The starting design is a 74-residue minibinder of helices and strands. Its target is a BLUF domain-containing protein from Sphingomonas, possibly just one domain of it. At the outset, the binder has no reliably defined place on the target's surface.

Target: MIGAGRGTLHQIIFSSRAARCLSSDDIWLLCDRSWQRNAAEQVTGLFLCDGARFLCALEGERKVVENTFARIMSDGRHFGVDILSRRDVRHREFDRSPMSCLLFQDHAGVANVLDSVKSSVANLTDIKSRAYFIGFAKFLR

Starting design: PEEEVEKALREIAKKYGARFEKIGDIYVISIPDDRKLNQELFRDVMKVAPNGIKLLSRRDGLFIIRIKLSPSDL

Backbone model:
């Protein structure tokens, strides 16, 4: 699975909007799906949710990441998918541990959560994308 | 107010044999990673602090929930 040649890792960063208020089961399902893909397909990344909006990074083998993104795009629980970055990377830029799910339900920029976000994106080389994640963590609606 | 919610979180941790830590104003509950138990723990914490869950992660064989109570949880 790992590193079969040139441009072996692919990264998609996108935002979207929840189609309706998320129940606790909806939140769990989103996190659980992400973790299962990590366990099965060596996908890393970061998932941020503020109850109304999502910001997500997927990173891994190109075909896997594109298939995962296609499934996400067809999910009726959200809409308005906006691709913020889609590129190949030479090395993992996101944590190799299972994907973290950060839930920002009623606070802007909780300091310890913001530190987790900064750590998670520390190796993200695209400055604009890093600003999207940090900005999301600082500004909850 | 906060003591009542903290007590409830400690009872939840006891129910699962979880490690329970309070670091400043952050509560950390962790169990050995098990998909079914992870979901049950998440549901129980959501009942007590529905607006407090700030981080869900699976790392190093553990499932970890970090909680910072919001005014609406108190």
């Amino acid at each position: 699975m790992i590193g079969a040649g040139r441009g072996t890792l692919h990264q998609i960063i996108f935002s979207s909007r929840a189609a309706r208020c998320l129940s606790s089961d909806d939140i769990w399902l989103l996190c659980d799906r992400s973790w299962q893909r990590n366990a099965a397909e060596q996908v890393t990344g970061l998932f941020l949710c503020d109850g109304a909006r999502f910001l997500c990074a997927l990173e891994g083998e190109r075909k896997v990441v594109e298939n995962t993104f296609a499934r996400i795009m067809s999910d009726g629980r959200h809409f308005g998918v906006d691709i913020l970055s889609r590129r190949d990377v030479r090395h993992r830029e996101f944590d190799r541990s299972p994907m973290s799910c950060l839930l920002f339900q009623d606070h802007a920029g909780v300091a310890n959560v913001l530190d987790s976000v900064k750590s998670s994106v520390a190796n993200l080389t695209d400055i604009k994308s890093r600003a999207y994640f940090i900005g999301f963590a600082k500004f909850l609606r | 107010p906060e003591e009542e919610v903290e007590k409830a979180l400690r009872e939840i941790a006891k129910k699962y044999g979880a490690r329970f830590e309070k670091i400043g104003d952050i509560y950390v509950i962790s169990i050995p990673d098990d998909r079914k138990l992870n979901q049950e723990l998440f549901r129980d914490v959501m009942k007590v602090a529905p607006n407090g869950i700030k981080l869900l992660s699976r790392r190093d064989g553990l499932f970890i929930i970090r909680i910072k109570l919001s005014p609406s949880d108190l």

The structures, and whether each change helps or hurts binding, come from computation and have not been checked by experiment. Each mutant is built on the running best and compared with it, and all changes are in the binder.

## Mutant 1

What comes of K to R at position 7, Q to R at position 39 and I to V at position 53?

Prediction: Together they stabilize the complex, giving a new running best with a defined pose. In the second helix, R39 lies against target W28, a pairing that suits arginine's flat, charged tip. V53, in the third strand, grazes target L103, while R7, in the first helix, makes no lasting contact. No single change can be credited.

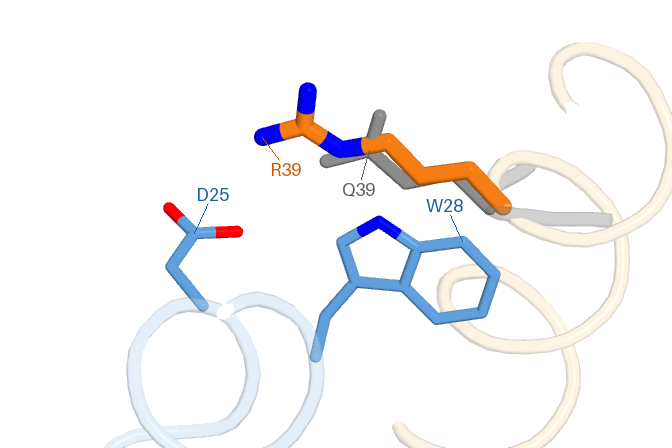
Q to R at position 39 near target D25 and W28, with the old side chain gray, the new one orange and target residues blue, as in every close-up. The close-ups each come from a single predicted structure, whose polar contacts are dashed; a bond that most other predictions lack is treated as absent in the text.

## Mutant 2

How does L to E at position 56, in the third strand, fare?

Prediction: Stability is about the same, and the running best stays. L56 rests on target W35 and shares a backbone hydrogen bond with target C101. Glutamate loses that bond and only brushes target W35 and S97. The binder shifts, with F42 moving from target I27 to L103 and N51 engaging target Q105, which may offset the loss.

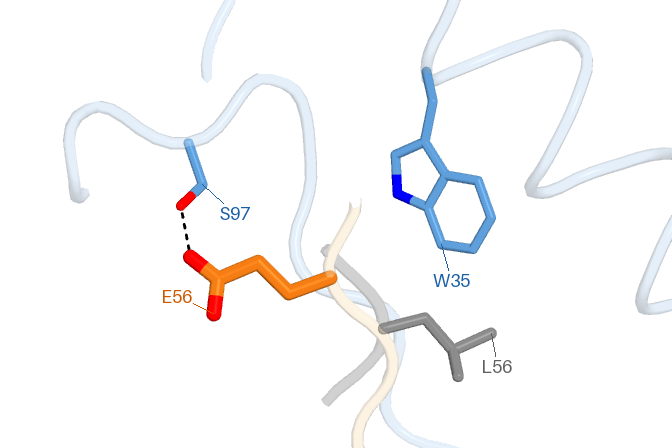
L to E at position 56 near target W35 and S97, with the old binder overlaid on the new pose.

## Mutant 3

What about I to L at position 26 with S to D at position 72?

Prediction: The pair is neutral and is not kept. In the second strand, leucine meets target N112 just as its isomer did. Loop position 72 has no persistent target contact with either residue.

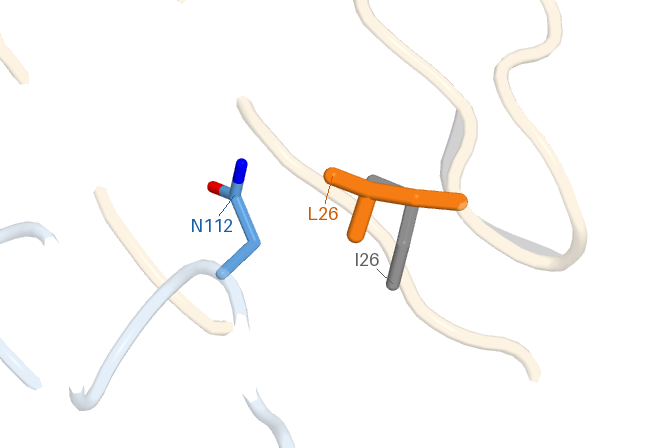
I to L at position 26 beside target N112.

## Mutant 4

What follows from R to N at position 35, R to L at position 39 and S to H at position 70?

Prediction: This mutant destabilizes the complex and is dropped. Its pose is uncertain. It gives up the helix residues R35, which forms a salt bridge with target D32, and R39, which lies on target W28, as well as S70, a loop residue hydrogen-bonded to target D106. Any of these losses could contribute.

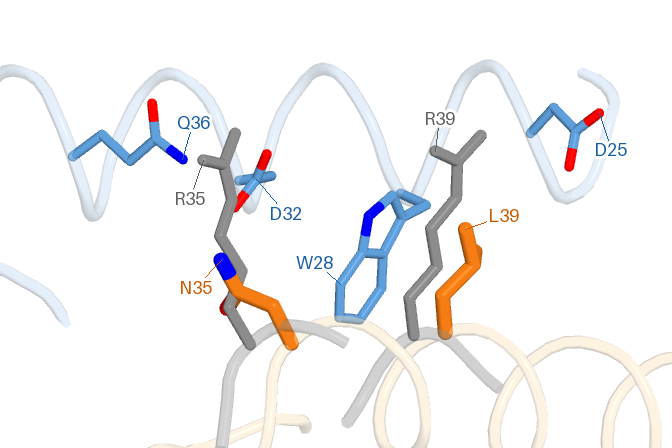
R to N at position 35 and R to L at position 39, with target D25, W28, D32 and Q36.

## Mutant 5

What happens with N to T at position 51 and R to S at position 58?

Prediction: Little changes, so the running best stands. Loop position 51 still skims target Q105 and D106. In the third strand, serine keeps contact with target W35, suggesting that arginine's length and charge are dispensable here.

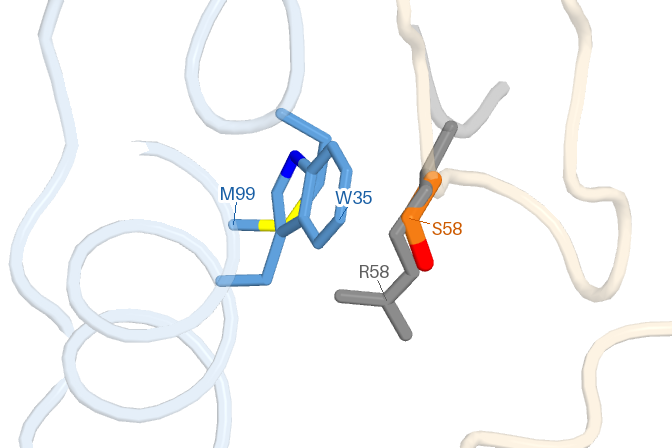
R to S at position 58 near target W35 and M99.

## Mutant 6

How do L to Q at position 56 and R to I at position 58 play out?

Prediction: The complex is destabilized, and neither change is kept. Both original residues lean on target W35, and no clear pose survives their replacement. Since glutamate at 56 and serine at 58 are each tolerated in other mutants, the old contacts alone do not explain this.

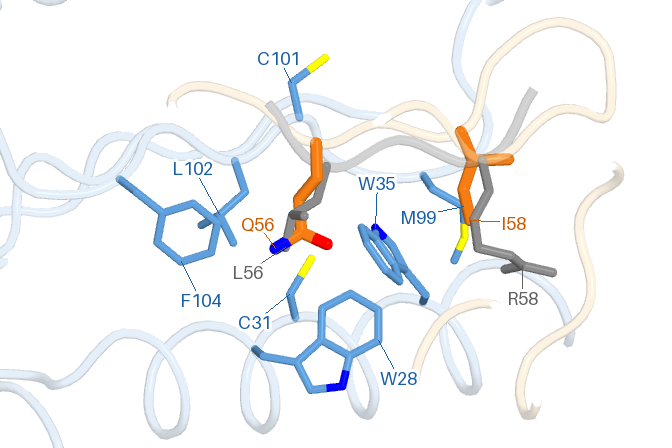
L to Q at position 56 and R to I at position 58, with target residues including W28, W35 and C101.

## Mutant 7

What does R to Y at position 59 do?

Prediction: Stability holds roughly level, and the change is set aside. This third-strand arginine hardly meets target R96, whereas tyrosine rests against it without a like charge. Binder R58 gains a backbone hydrogen bond to target S97, but F42 leaves target I27, so the effects may cancel.

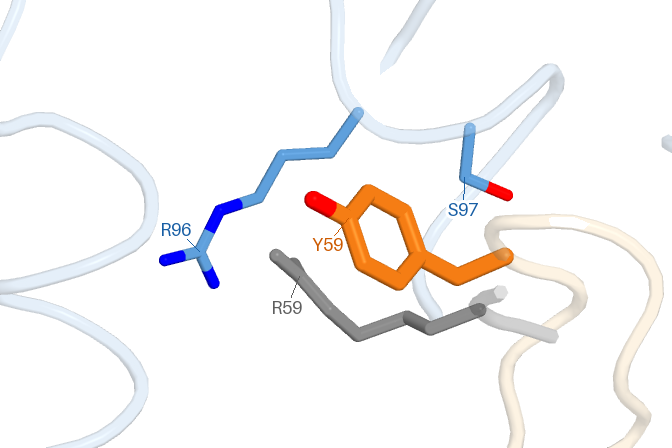
R to Y at position 59 near target R96 and S97.

## Mutant 8

What results from F to L at position 42, L to F at position 55 and R to L at position 66?

Prediction: The trio strongly destabilizes the complex and is discarded, with no dependable pose. In the running best, F42 in the second helix covers target S24, I27 and W28, and L55 in the third strand sits on target L102. R66, in the fourth strand, only grazes target N112 and S116. Shrinking one hydrophobic contact while enlarging another may spoil the fit, though no change is tested alone.

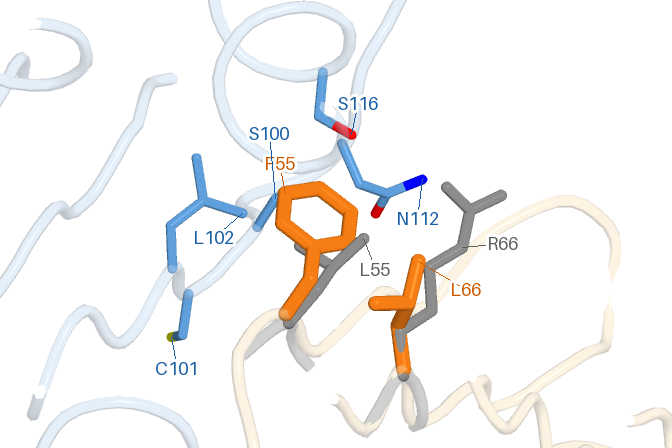
L to F at position 55 and R to L at position 66, overlaid on the earlier pose, with target S100, C101, L102, N112 and S116.

## Mutant 9

What is the effect of S to Y at position 57?

Prediction: There is no appreciable difference, and serine stays. This third-strand position trades a faint contact with target S100 for a faint one with target W35, so the ring finds little to hold.

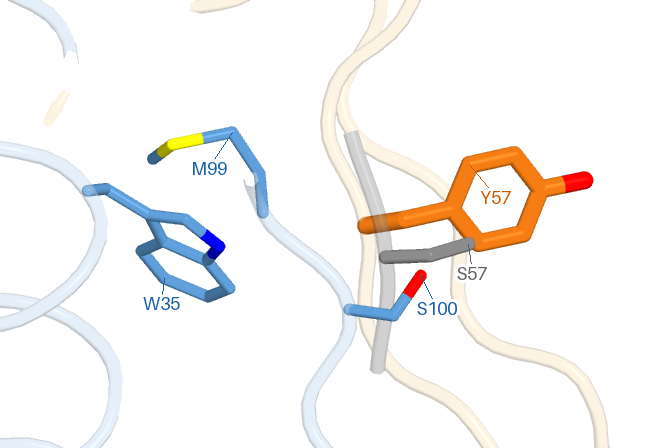
S to Y at position 57 near target W35, M99 and S100.

## Mutant 10

How does the complex respond to L to Y at position 56?

Prediction: Tyrosine destabilizes it and is not kept. Where leucine fits against target W35 and pairs its backbone with target C101, the mutant has no settled pose. Because glutamate is tolerated, the ring's rigid bulk is a likelier cause than its polarity.

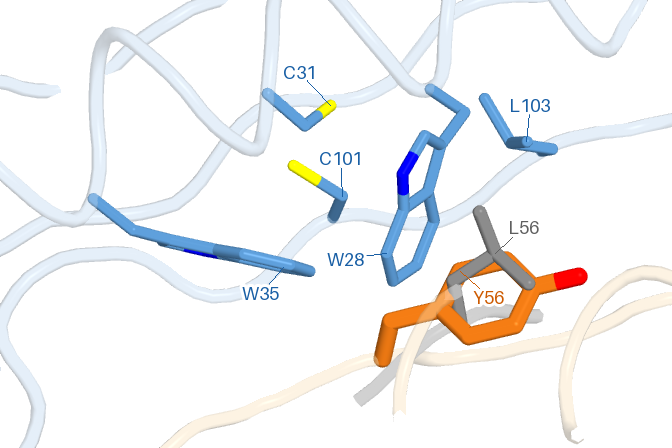
L to Y at position 56 among target W28, C31, W35, C101 and L103.

## Mutant 11

What comes of M to K at position 46 with G to A at position 52?

Prediction: The pair greatly stabilizes the complex and becomes the running best. In the second helix, lysine keeps methionine's contact with target S24 and adds a hydrogen bond to it. A52 lightly touches target L103 from a loop where glycine had no steady partner. The binder shifts: F42 leaves target S24 and I27 for L103, and V53 settles on target L102 and N112. This hydrophobic packing may underlie the gain, but the two changes cannot be separated.

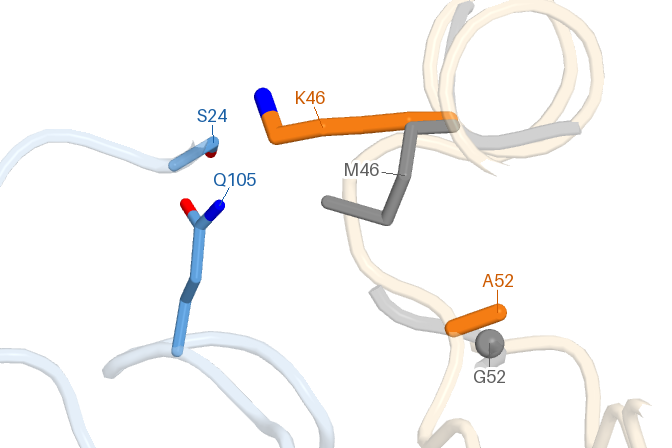
M to K at position 46 and G to A at position 52 near target S24 and Q105, with the old binder overlaid on the new pose.

## Mutant 12

What happens with R to F at position 35?

Prediction: The change destabilizes the complex, so arginine remains. R35 forms a salt bridge with target D32 and lies along target Q36. Phenylalanine instead presses a nonpolar ring against D32, possibly shielding its charge from water.

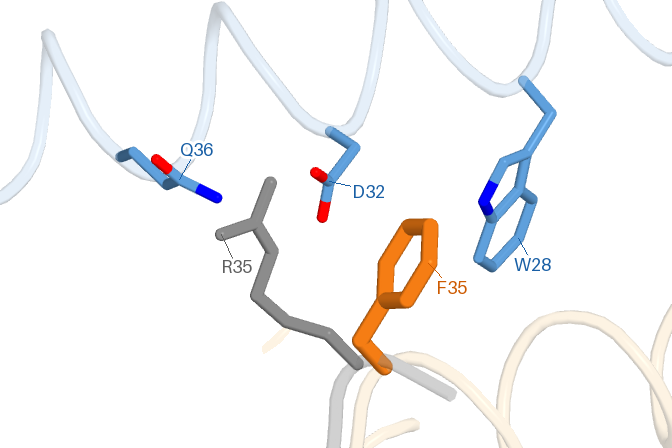
R to F at position 35 near target W28, D32 and Q36.

## Mutant 13

How does P to D at position 50 fare?

Prediction: Stability is essentially unchanged, and proline stays. From this loop, proline just reaches target Q105, while aspartate hydrogen-bonds to it through backbone and side chain. Why the new bonds bring no gain is unclear.

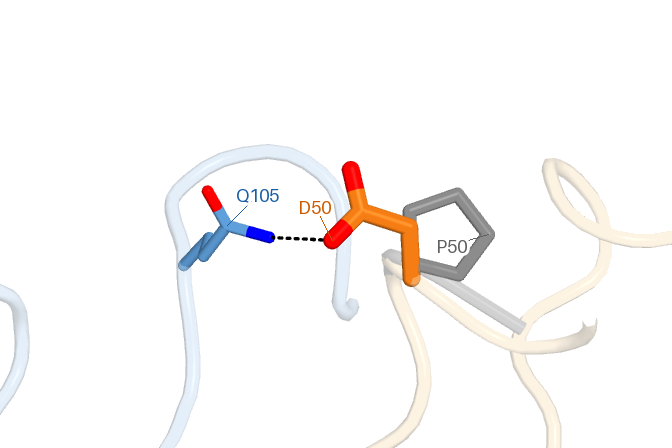
P to D at position 50 beside target Q105.

## Mutant 14

What about R to A at position 35?

Prediction: Alanine has little effect and is not carried forward. It loses the contacts with target D32 and Q36 and merely brushes target W28. The salt bridge thus seems dispensable, and phenylalanine's cost probably comes from the ring itself.

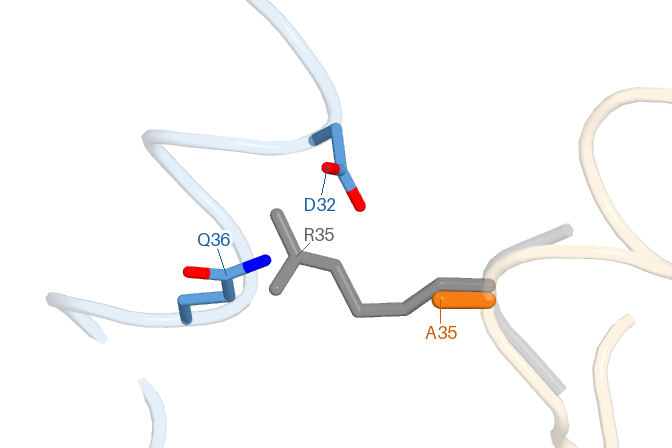
R to A at position 35 near target D32 and Q36.

## Mutant 15

What follows from R to Q at position 35, R to N at position 39 and K to F at position 68?

Prediction: The complex is sharply destabilized, and the mutant is dropped. Q35 hydrogen-bonds to target D32 and N39 to target W28, while F68, in the fourth strand, lies across target N112, V113 and S116. Lost are the salt bridges from binder positions 35, 39 and 68 to target D32, D25 and D115, though K46 picks up D25. Binder V53 and L55 also lose some packing. Removing so much positive charge near aspartates is a plausible cause.

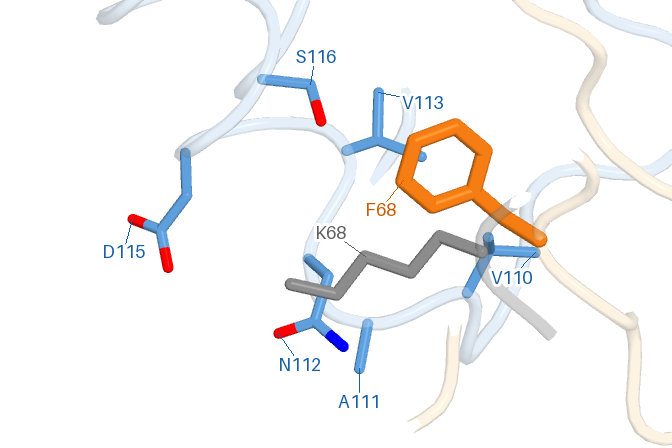
K to F at position 68, with target residues including N112, V113, D115 and S116.

## Mutant 16

What does K to R at position 68 do?

Prediction: Arginine stabilizes the complex and joins the running best. Lysine touches target N112 and forms a salt bridge with target D115. Arginine gives up that bridge but lies against both residues and hydrogen-bonds to target S116. Its broader tip seems to suit this polar helix surface.

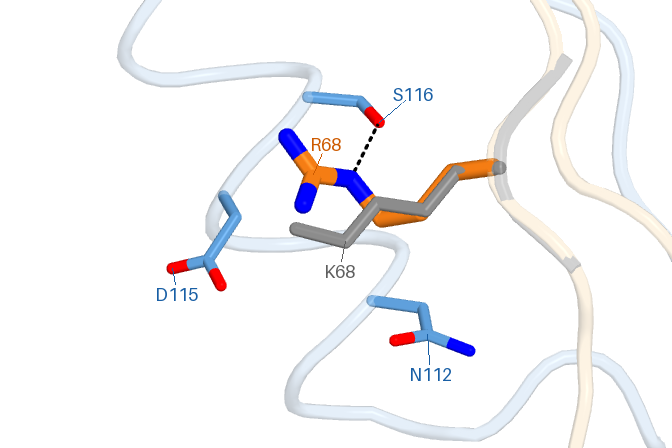
K to R at position 68 near target N112, D115 and S116.

## Mutant 17

What is the effect of S to Q at position 57?

Prediction: This change stabilizes the complex and is carried forward. Serine only skims target D95, S97, M99 and S100. Glutamine hydrogen-bonds to D95 and S100 and nestles against S97 and S100, apparently outweighing a new closeness between the like charges of binder R59 and target R96. It probably offers reach that serine lacks and flexibility that tyrosine lacks.

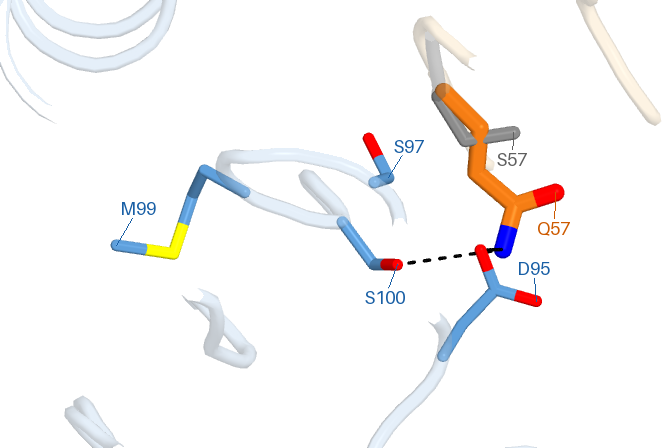
S to Q at position 57 among target D95, S97, M99 and S100.

## Mutant 18

How does N to Y at position 38 play out?

Prediction: Tyrosine severely destabilizes the complex and is rejected. Asparagine, in the second helix, sits against target W28, and the mutant has no reliable pose. There may be no room for a large ring there.

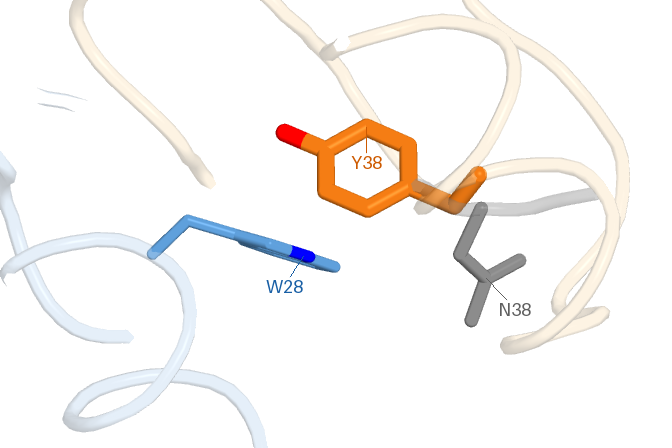
N to Y at position 38 beside target W28.

## What this target wants

The best design overall is mutant 17, predicted to form a far more stable complex than the start. Its changed residues are R7, R39, K46, A52, V53, Q57 and R68.

Final design: PEEEVERALREIAKKYGARFEKIGDIYVISIPDDRKLNRELFRDVKKVAPNAVKLLQRRDGLFIIRIRLSPSDL

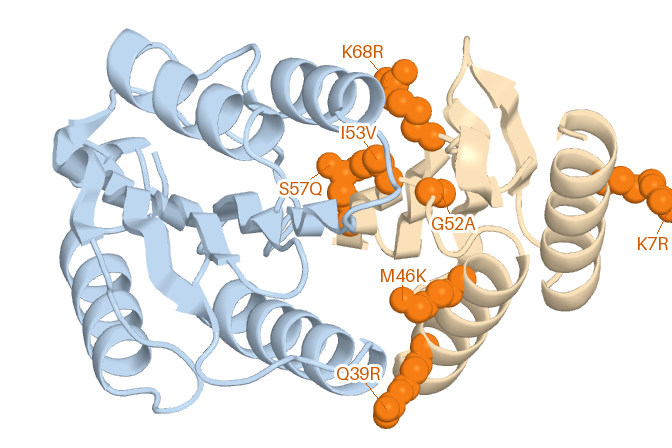
The final complex, with the target pale blue, the binder pale orange and side chains that differ from the start as orange spheres.

The predictions favor a binder strand running along the target's, with backbone hydrogen bonds from binder K54 and L56 to target L103 and C101. Around this pairing, hydrophobic binder residues F42, V53, L55, L56 and F63 cover target W28, W35, L102 and L103.

At the edges, they favor long polar or positive side chains. Binder R39 and R43 pair with target D25, K46 meets target S24, Q57 reaches target D95 and S100, and R68 bonds to target S116. Binder position 35 accepts either arginine or alanine.

They disfavor aromatic rings at binder positions 35, 38 and 56, and position 38 seems to need a compact residue beside target W28. Combined changes that strip several positive charges also fare poorly, and an added hydrogen bond, as at position 50, does not guarantee a predicted gain.